# Reading a small binder against a metalloprotease

The surface this binder covers on its target, a metalloprotease, combines helices bearing charged and aromatic side chains with neighbouring loops, one of them rich in glycine. Every structure and binding outcome here is a computer prediction rather than a measurement.

Target sequence: MTGGQGGSGGSAGGQAGGGSEVKLDTVIEYGDNDALEDWEIEEQEYKMEQMPLHLRRRLALTNLRIFVADQAVNSPGWKDFMDDRGITPDTKIADGRPYGTLSFYAPDRREIYISVHTPGGSVNVYVHEMAHAVDYQWQNNGKWISEDPDWIDLHTKYVLNNPLILAYYRGGPSGTNAVAGRKELFAEGFAVFNKGGRDSLVKWVHSAEAADAMIAIWKKYGVVK

Starting binder, 63 residues: QVDIDDEDEVIDLYRQEGGRAAQRELYKQFRAQGLTAKEAFKAADEIEDKARENGIDDDDVSI

Folding the sequences together gives this model.
């Protein structure tokens, strides 16, 4: 399940660990309930570790926090998130799904929320949400990589009018917001590429030209080596 | 116990039990075969990828 996109660009605090202990890797902060079994906890750690280490290190250094529970509503950060946004667990994103059961990245807070028990369609929800964080936090200057004119051009040219691609990646949860669509393309496209390489990305985006353009941009920014 | 070498049984596991239960069962079987936790999740993940390619619904796979 891919999460929604929140907030405007900007630096938000809220880092667990840091300073001299040297948080050189991302860390999952689990909810305080017994709803997750031991194998589920091991699964979450495995899935997060599929994100390349150099990306996880940059995200840790730029104060990403990752909250994980059976549902986002039970995560450690949830109350502060609700209070900050003026929402409830039943507040819905544009596709009708309630926040309390989603997995998502909140850029203004630099927080990821994972709902383990409401699975979505992402090949790896951790890589997907952390790729949203890479999109926003890599440059650490309030700008998204997916705002690069070359990313806008590839999305317009190869994705926006391609009926073989889900509306979610064309126009986000509403299907009609190209800004959101470009961010979702960035996140799940990276997750697909990270897992299965160029061949998987070509199949997923239905275009060798689009896949190569996406890879070129990730290389331009040093996200992909 | 599902025969992990029988593609039809694996696909049926996903369709009948849902993605989370299927992954739990595959994980348990791989651990029983002596794989480490990382090896078991990797193997189960590869099976899920093949099941996804063979037309199980996205709602039937784990994240």
């Amino acid at each position: 399940m891919t999460g929604g996109q929140g907030g405007s660009g900007g630096s938000a605090g809220g880092q667990a660990g840091g300073g001299s202990e040297v948080k050189l890797d991302t860390v999952i902060e689990y909810g305080d309930n017994d709803a997750l079994e031991d194998w589920e906890i091991e699964e979450q750690e495995y899935k997060m570790e599929q994100m390349p280490l150099h990306l996880r290190r940059r995200l840790a250094l730029t104060n990403l926090r990752i909250f994980v529970a059976d549902q986002a509503v039970n995560s450690p950060g949830w109350k502060d998130f609700m209070d900050d946004r003026g929402i409830t667990p039943d507040t819905k994103i544009a596709d009708g799904r309630p926040y309390g059961t989603l997995s998502f990245y909140a850029p203004d807070r630099r927080e990821i929320y994972i709902s383990v028990h409401t699975p979505g369609g992402s090949v790896n929800v951790y890589v997907h949400e952390m790729a949203h964080a890479v999109d926003y936090q890599w440059q650490n200057n309030g700008k998204w990589i997916s705002e690069d004119p070359d990313w806008i051009d590839l999305h317009t040219k190869y994705v926006l009018n391609n009926p073989l691609i889900l509306a979610y990646y064309r126009g986000g949860p509403s299907g009609t917001n190209a800004v959101a669509g470009r961010k979702e393309l960035f996140a799940e496209g990276f997750a697909v590429f990270n897992k299965g390489g160029r061949d998987s990305l070509v199949k997923w985006v239905h275009s060798a030209e689009a896949a190569d353009a996406m890879i070129a941009i990730w290389k331009k920014y040093g996200v992909v080596k | 116990q599902v025969d992990i070498d029988d593609e039809d049984e694996v696909i049926d596991l996903y369709r009948q039990e849902g993605g989370r239960a299927a992954q739990r069962e595959l994980y348990k079987q791989f651990r029983a075969q002596g794989l480490t936790a990382k090896e078991a999740f990797k193997a189960a993940d590869e099976i899920e990828d093949k099941a996804r390619e063979n037309g199980i619904d996205d709602d039937d796979v784990s994240i």

In the starting design, the binder's second helix presents R20, R24 and Y27 to the target, and its third presents K38, F41, D45 and D49. Each round alters the running best, initially this design, and is judged against it.

## Round 1: R52->Q

Problem: Is R52->Q predicted to bind better than the running best, worse, or the same?

Solution: Worse. In the binder's third helix, R52 only grazes target G121 and S122. With the shorter, neutral glutamine, the binder cannot be placed reliably, a loss those faint contacts do little to explain.

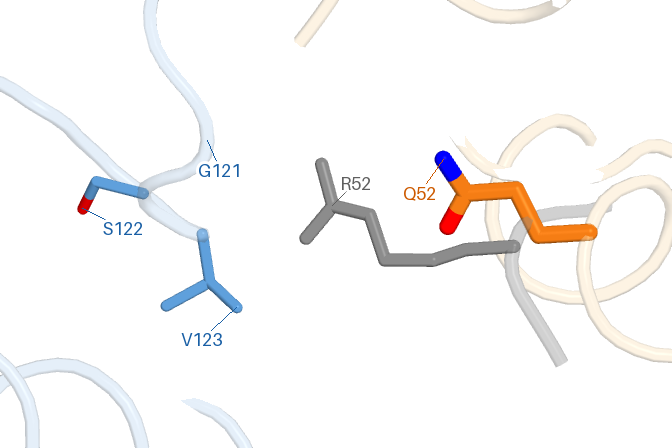
R52->Q beside target G121, S122 and V123, with the old side chain gray, the new one orange and target residues blue. These views use one predicted model apiece and draw its polar contacts as dashes; the discussion ignores those that don't recur across predictions.

## Round 2: I63->Q

Problem: Does I63->Q favour or disfavour predicted binding?

Solution: It favours it. The binder's terminal isoleucine merely brushes the target. Glutamine rests against target P119, G120 and V125 and hydrogen-bonds to the G120 backbone, while its own backbone bonds to target K47. An amide plausibly suits the loop's exposed backbone. Binder R20 leaves target H117 and nears the like-charged K47, but Q63 is carried forward.

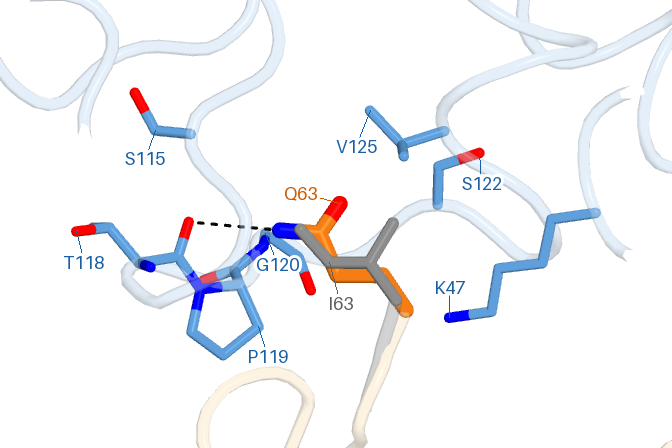
I63->Q with target K47, P119, G120 and V125.

## Round 3: D49->V + D58->S

Problem: How does D49->V + D58->S compare with the running best in expected affinity?

Solution: It falls far short. In the third helix, valine still touches target K195 but cannot form D49's salt bridge. In the binder's tail, serine loses D58's contact with target G121. The binder shifts, and although its E48 now pairs with K195, that evidently fails to compensate. Neither change can be blamed alone.

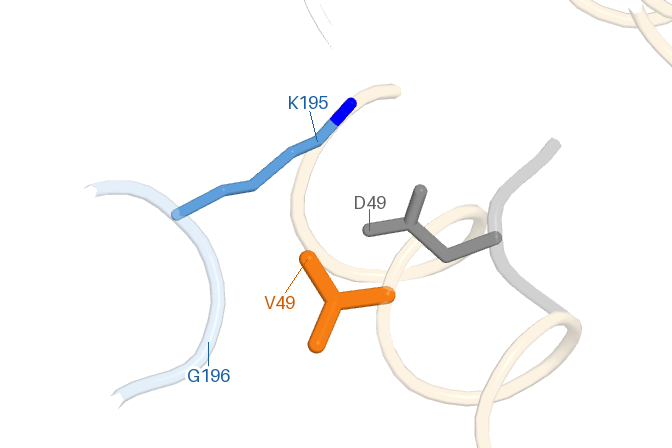
D49->V near target K195 and G196.

## Round 4: R52->E

Problem: What is the verdict on R52->E?

Solution: Strongly unfavourable, with much weaker predicted binding. Binder R52 by now hydrogen-bonds to the backbone of target G121; with glutamate, no dependable placement emerges. Since glutamine also fails, this position seems to need arginine's reach or positive charge.

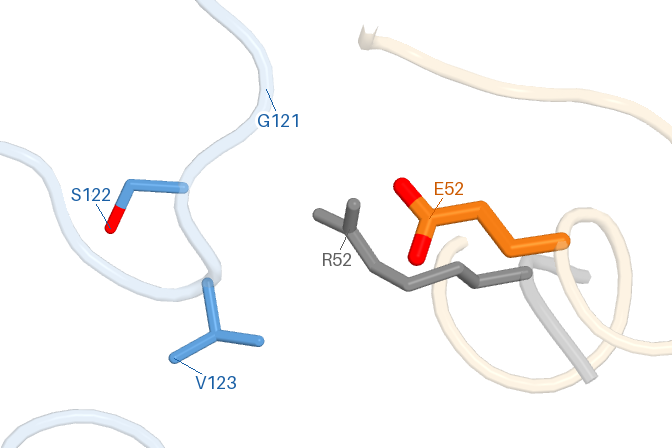
R52->E beside target G121, S122 and V123.

## Round 5: S62->R

Problem: Is it true that S62->R leaves modelled binding unaffected?

Solution: No, it drops. Serine and arginine alike only skim the target from the binder's tail. Meanwhile binder R20 loses its salt bridge to target E43, and binder R52 its bond to target G121, which may account for the decline.

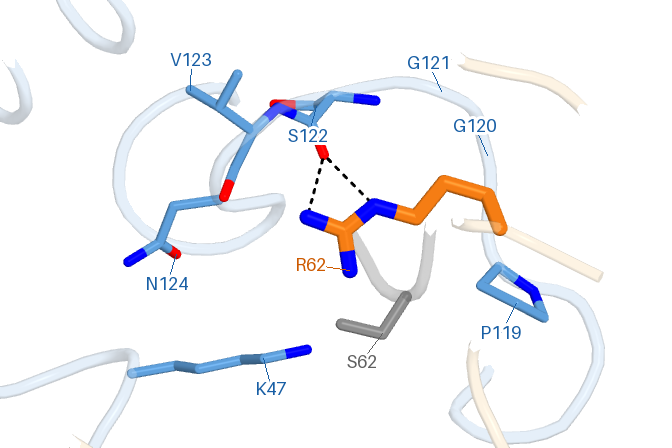
S62->R near target K47 and P119 through N124, with the old binder laid onto the new pose.

## Round 6: G19->R

Problem: Is G19->R expected to bind better, worse, or the same?

Solution: Better. Glycine in the second helix offers no lasting contact. Arginine lies against target P119 and hydrogen-bonds to the backbones of G120 and S122, probably because its long side chain brings several donors within reach of the loop's carbonyls. The binder shifts, and its R20 gains a bond to the target's V116 backbone. R19 joins the running best.

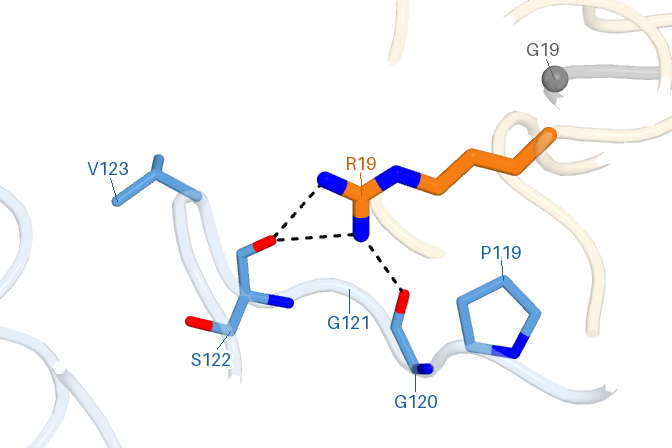
G19->R beside the target loop from P119 to V123.

## Round 7: R24->I

Problem: Does R24->I help or hinder predicted binding?

Solution: It hinders it greatly. From the second helix, R24 both leans on target W39 and forms a salt bridge with target E37. Isoleucine preserves only the tryptophan contact, and binder R20 loses its bond to target V116. Hydrophobic contact alone appears insufficient.

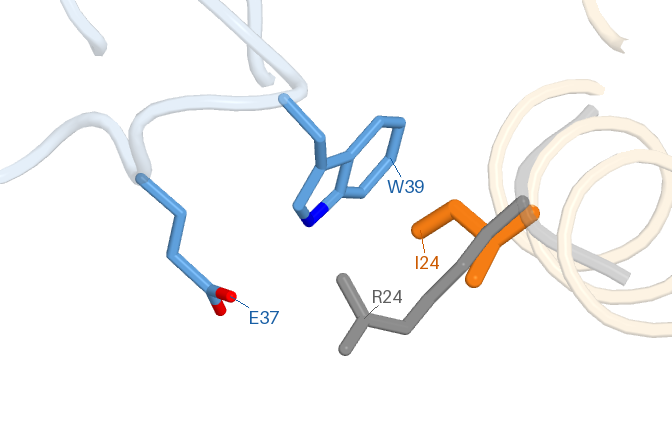
R24->I with target E37 and W39.

## Round 8: R19->A + R20->F

Problem: How does R19->A + R20->F measure up in predicted affinity?

Solution: It falls well below the running best. Binder R19 grips the target's loop backbone, while R20 pairs with target E40 and E43. Neither replacement side chain can donate hydrogen bonds or pair with acids, and the binder's position becomes uncertain. The two losses cannot be separated here.

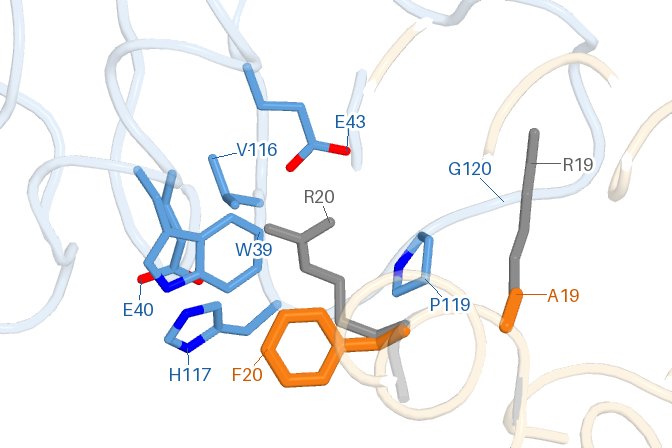
R19->A + R20->F with target W39, E40, E43, H117, P119 and G120.

## Round 9: R19->W

Problem: What is the verdict on R19->W?

Solution: Very unfavourable for computed binding. Tryptophan keeps none of arginine's contacts with target P119, G120 and S122. The binder moves, and its R20 and R52 lose their bonds to the target backbone. Bulk, it seems, cannot replace flexible hydrogen-bond donors.

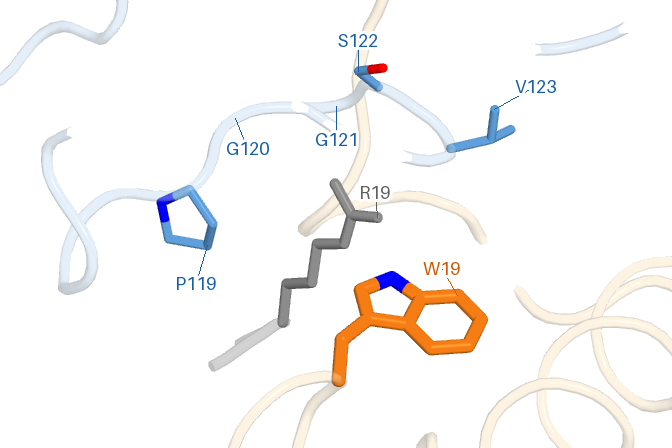
R19->W beside the target loop from P119 to V123.

## Round 10: E25->Q

Problem: Would E25->Q leave predicted binding unaffected?

Solution: Yes, essentially. Neither residue at this second-helix position holds any contact with the target, so the charge probably matters little. The running best keeps E25.

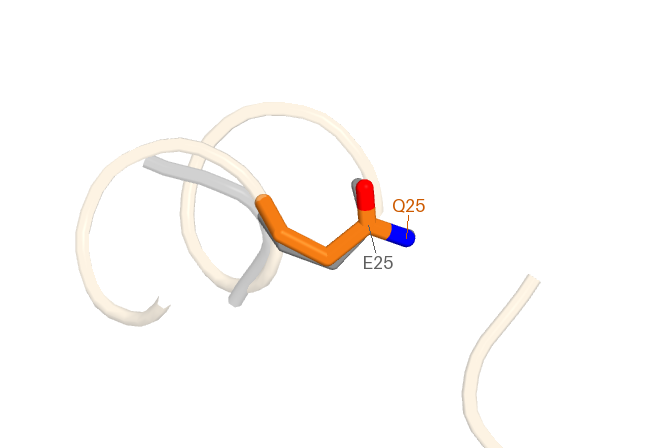
E25->Q, with no target residue close enough to draw.

## Round 11: R24->L

Problem: Is R24->L better, worse, or the same for modelled binding?

Solution: Far worse. Like isoleucine, leucine retains target W39 but gives up the salt bridge to E37. The binder shifts, and its R20 parts from target E43 and V116. Both hydrophobic replacements point to the value of arginine's charge.

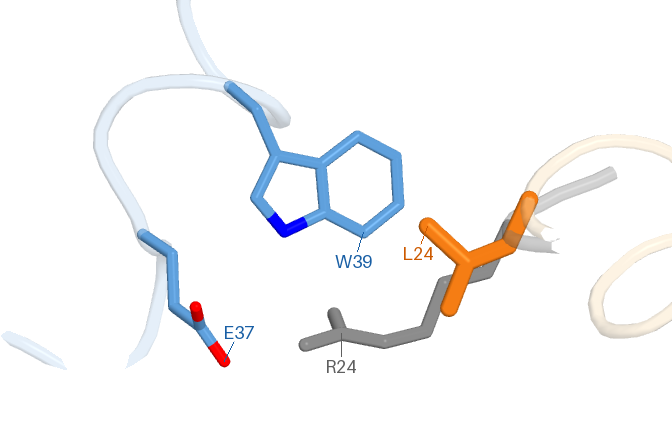
R24->L with target E37 and W39.

## Round 12: A37->S + S62->R

Problem: Does A37->S + S62->R favour or disfavour expected binding?

Solution: It favours it. In the third helix, serine's hydroxyl turns alanine's glancing contact with target E42 into a hydrogen bond. In the tail, R62 lightly touches target R97, Y168 and the glycine-rich loop, where serine had no lasting contact. Binder R20 loses its bond to target V116. The new serine bond is a tempting explanation, since S62->R alone hurt an earlier design, but A37->S is never tested alone. Both changes are kept.

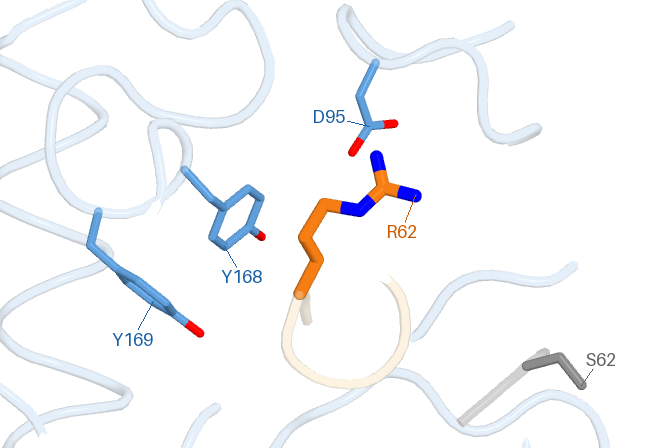
S62->R near target D95, Y168 and Y169, with the old binder laid onto the new pose.

## Round 13: R19->G

Problem: How does R19->G compare with the running best in predicted affinity?

Solution: It falls short. Restoring glycine removes the contacts with target P119, G120 and S122. The binder shifts, its R20 releases target E43, and a new contact between binder V61 and target G121 apparently cannot make up the difference.

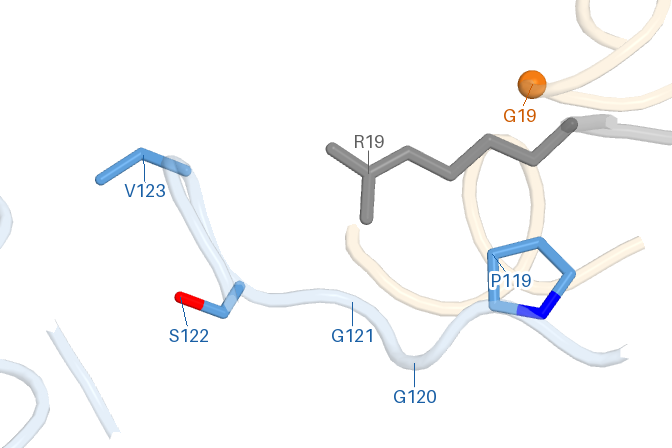
R19->G beside the target loop from P119 to V123.

## Round 14: A44->I + D58->P

Problem: What is the verdict on A44->I + D58->P?

Solution: Unfavourable, with weaker binding predicted. Third-helix position 44 has no persistent target contact either way, and proline drops the tail's faint touch on target L166. The binder moves, gaining contacts with target W39 and E42, but its R19 and R52 lose bonds to target S122 and G121 respectively. The effect looks indirect, and either change could be responsible.

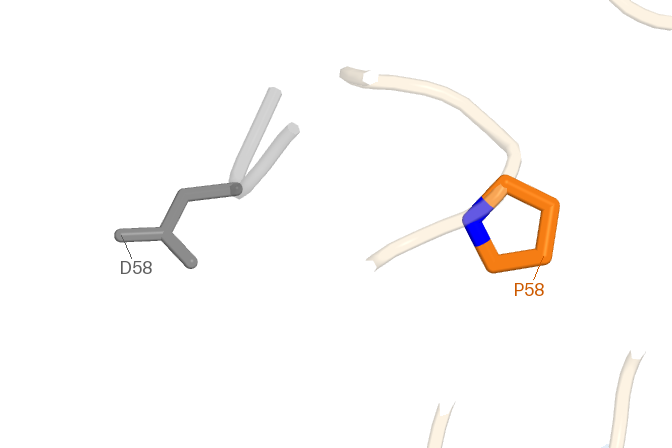
D58->P, with the old binder laid onto the new pose and no target residue close enough to draw.

## Round 15: D59->E

Problem: Is it true that D59->E leaves computed binding unaffected?

Solution: Yes, more or less. Neither acid engages the target consistently from the binder's tail, so the extra length seems immaterial. D59 stays.

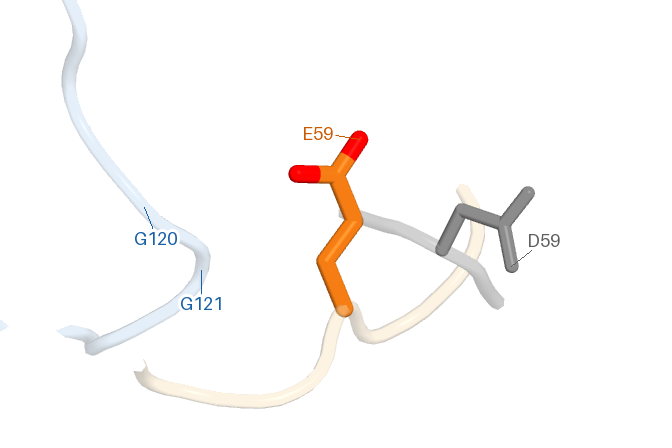
D59->E near target G120 and G121.

## What this target asks of a binder

The best design carries G19->R + A37->S + S62->R + I63->Q. It has a confidently modelled interface and is predicted to bind far better than the start.

Final binder: QVDIDDEDEVIDLYRQEGRRAAQRELYKQFRAQGLTSKEAFKAADEIEDKARENGIDDDDVRQ

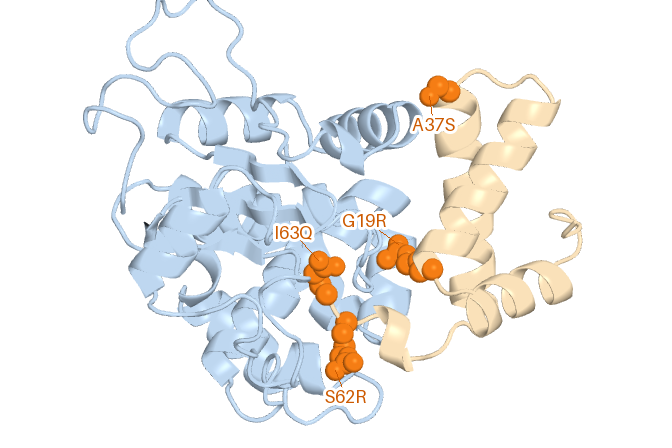
The whole final complex, target pale blue and binder pale orange, with side chains that differ from the start as orange spheres.

The predictions favour long hydrogen-bond donors facing the target's glycine-rich loop: binder R19 for the G120 and S122 backbones, and R52 for G121. They also prefer glutamine to isoleucine at binder position 63, though it is not among the final model's main contacts.

Along the target's helical surface, they favour matched charges: binder R20 with target E40 and E43, R24 with E37, and D49 with K195, although R20 and D49 are changed only in pairs. Binder S37 offers a hydroxyl to target E42. Other contacts go untested: the binder's aromatic Y27 and F41 cover target W39, with F41 also reaching Y46, while binder K38 and D45 pair with target E49 and K195.

The predictions argue against trading the interface arginines for hydrophobic, shorter or acidic residues, and they show little to gain from conservative changes at positions that make no contact.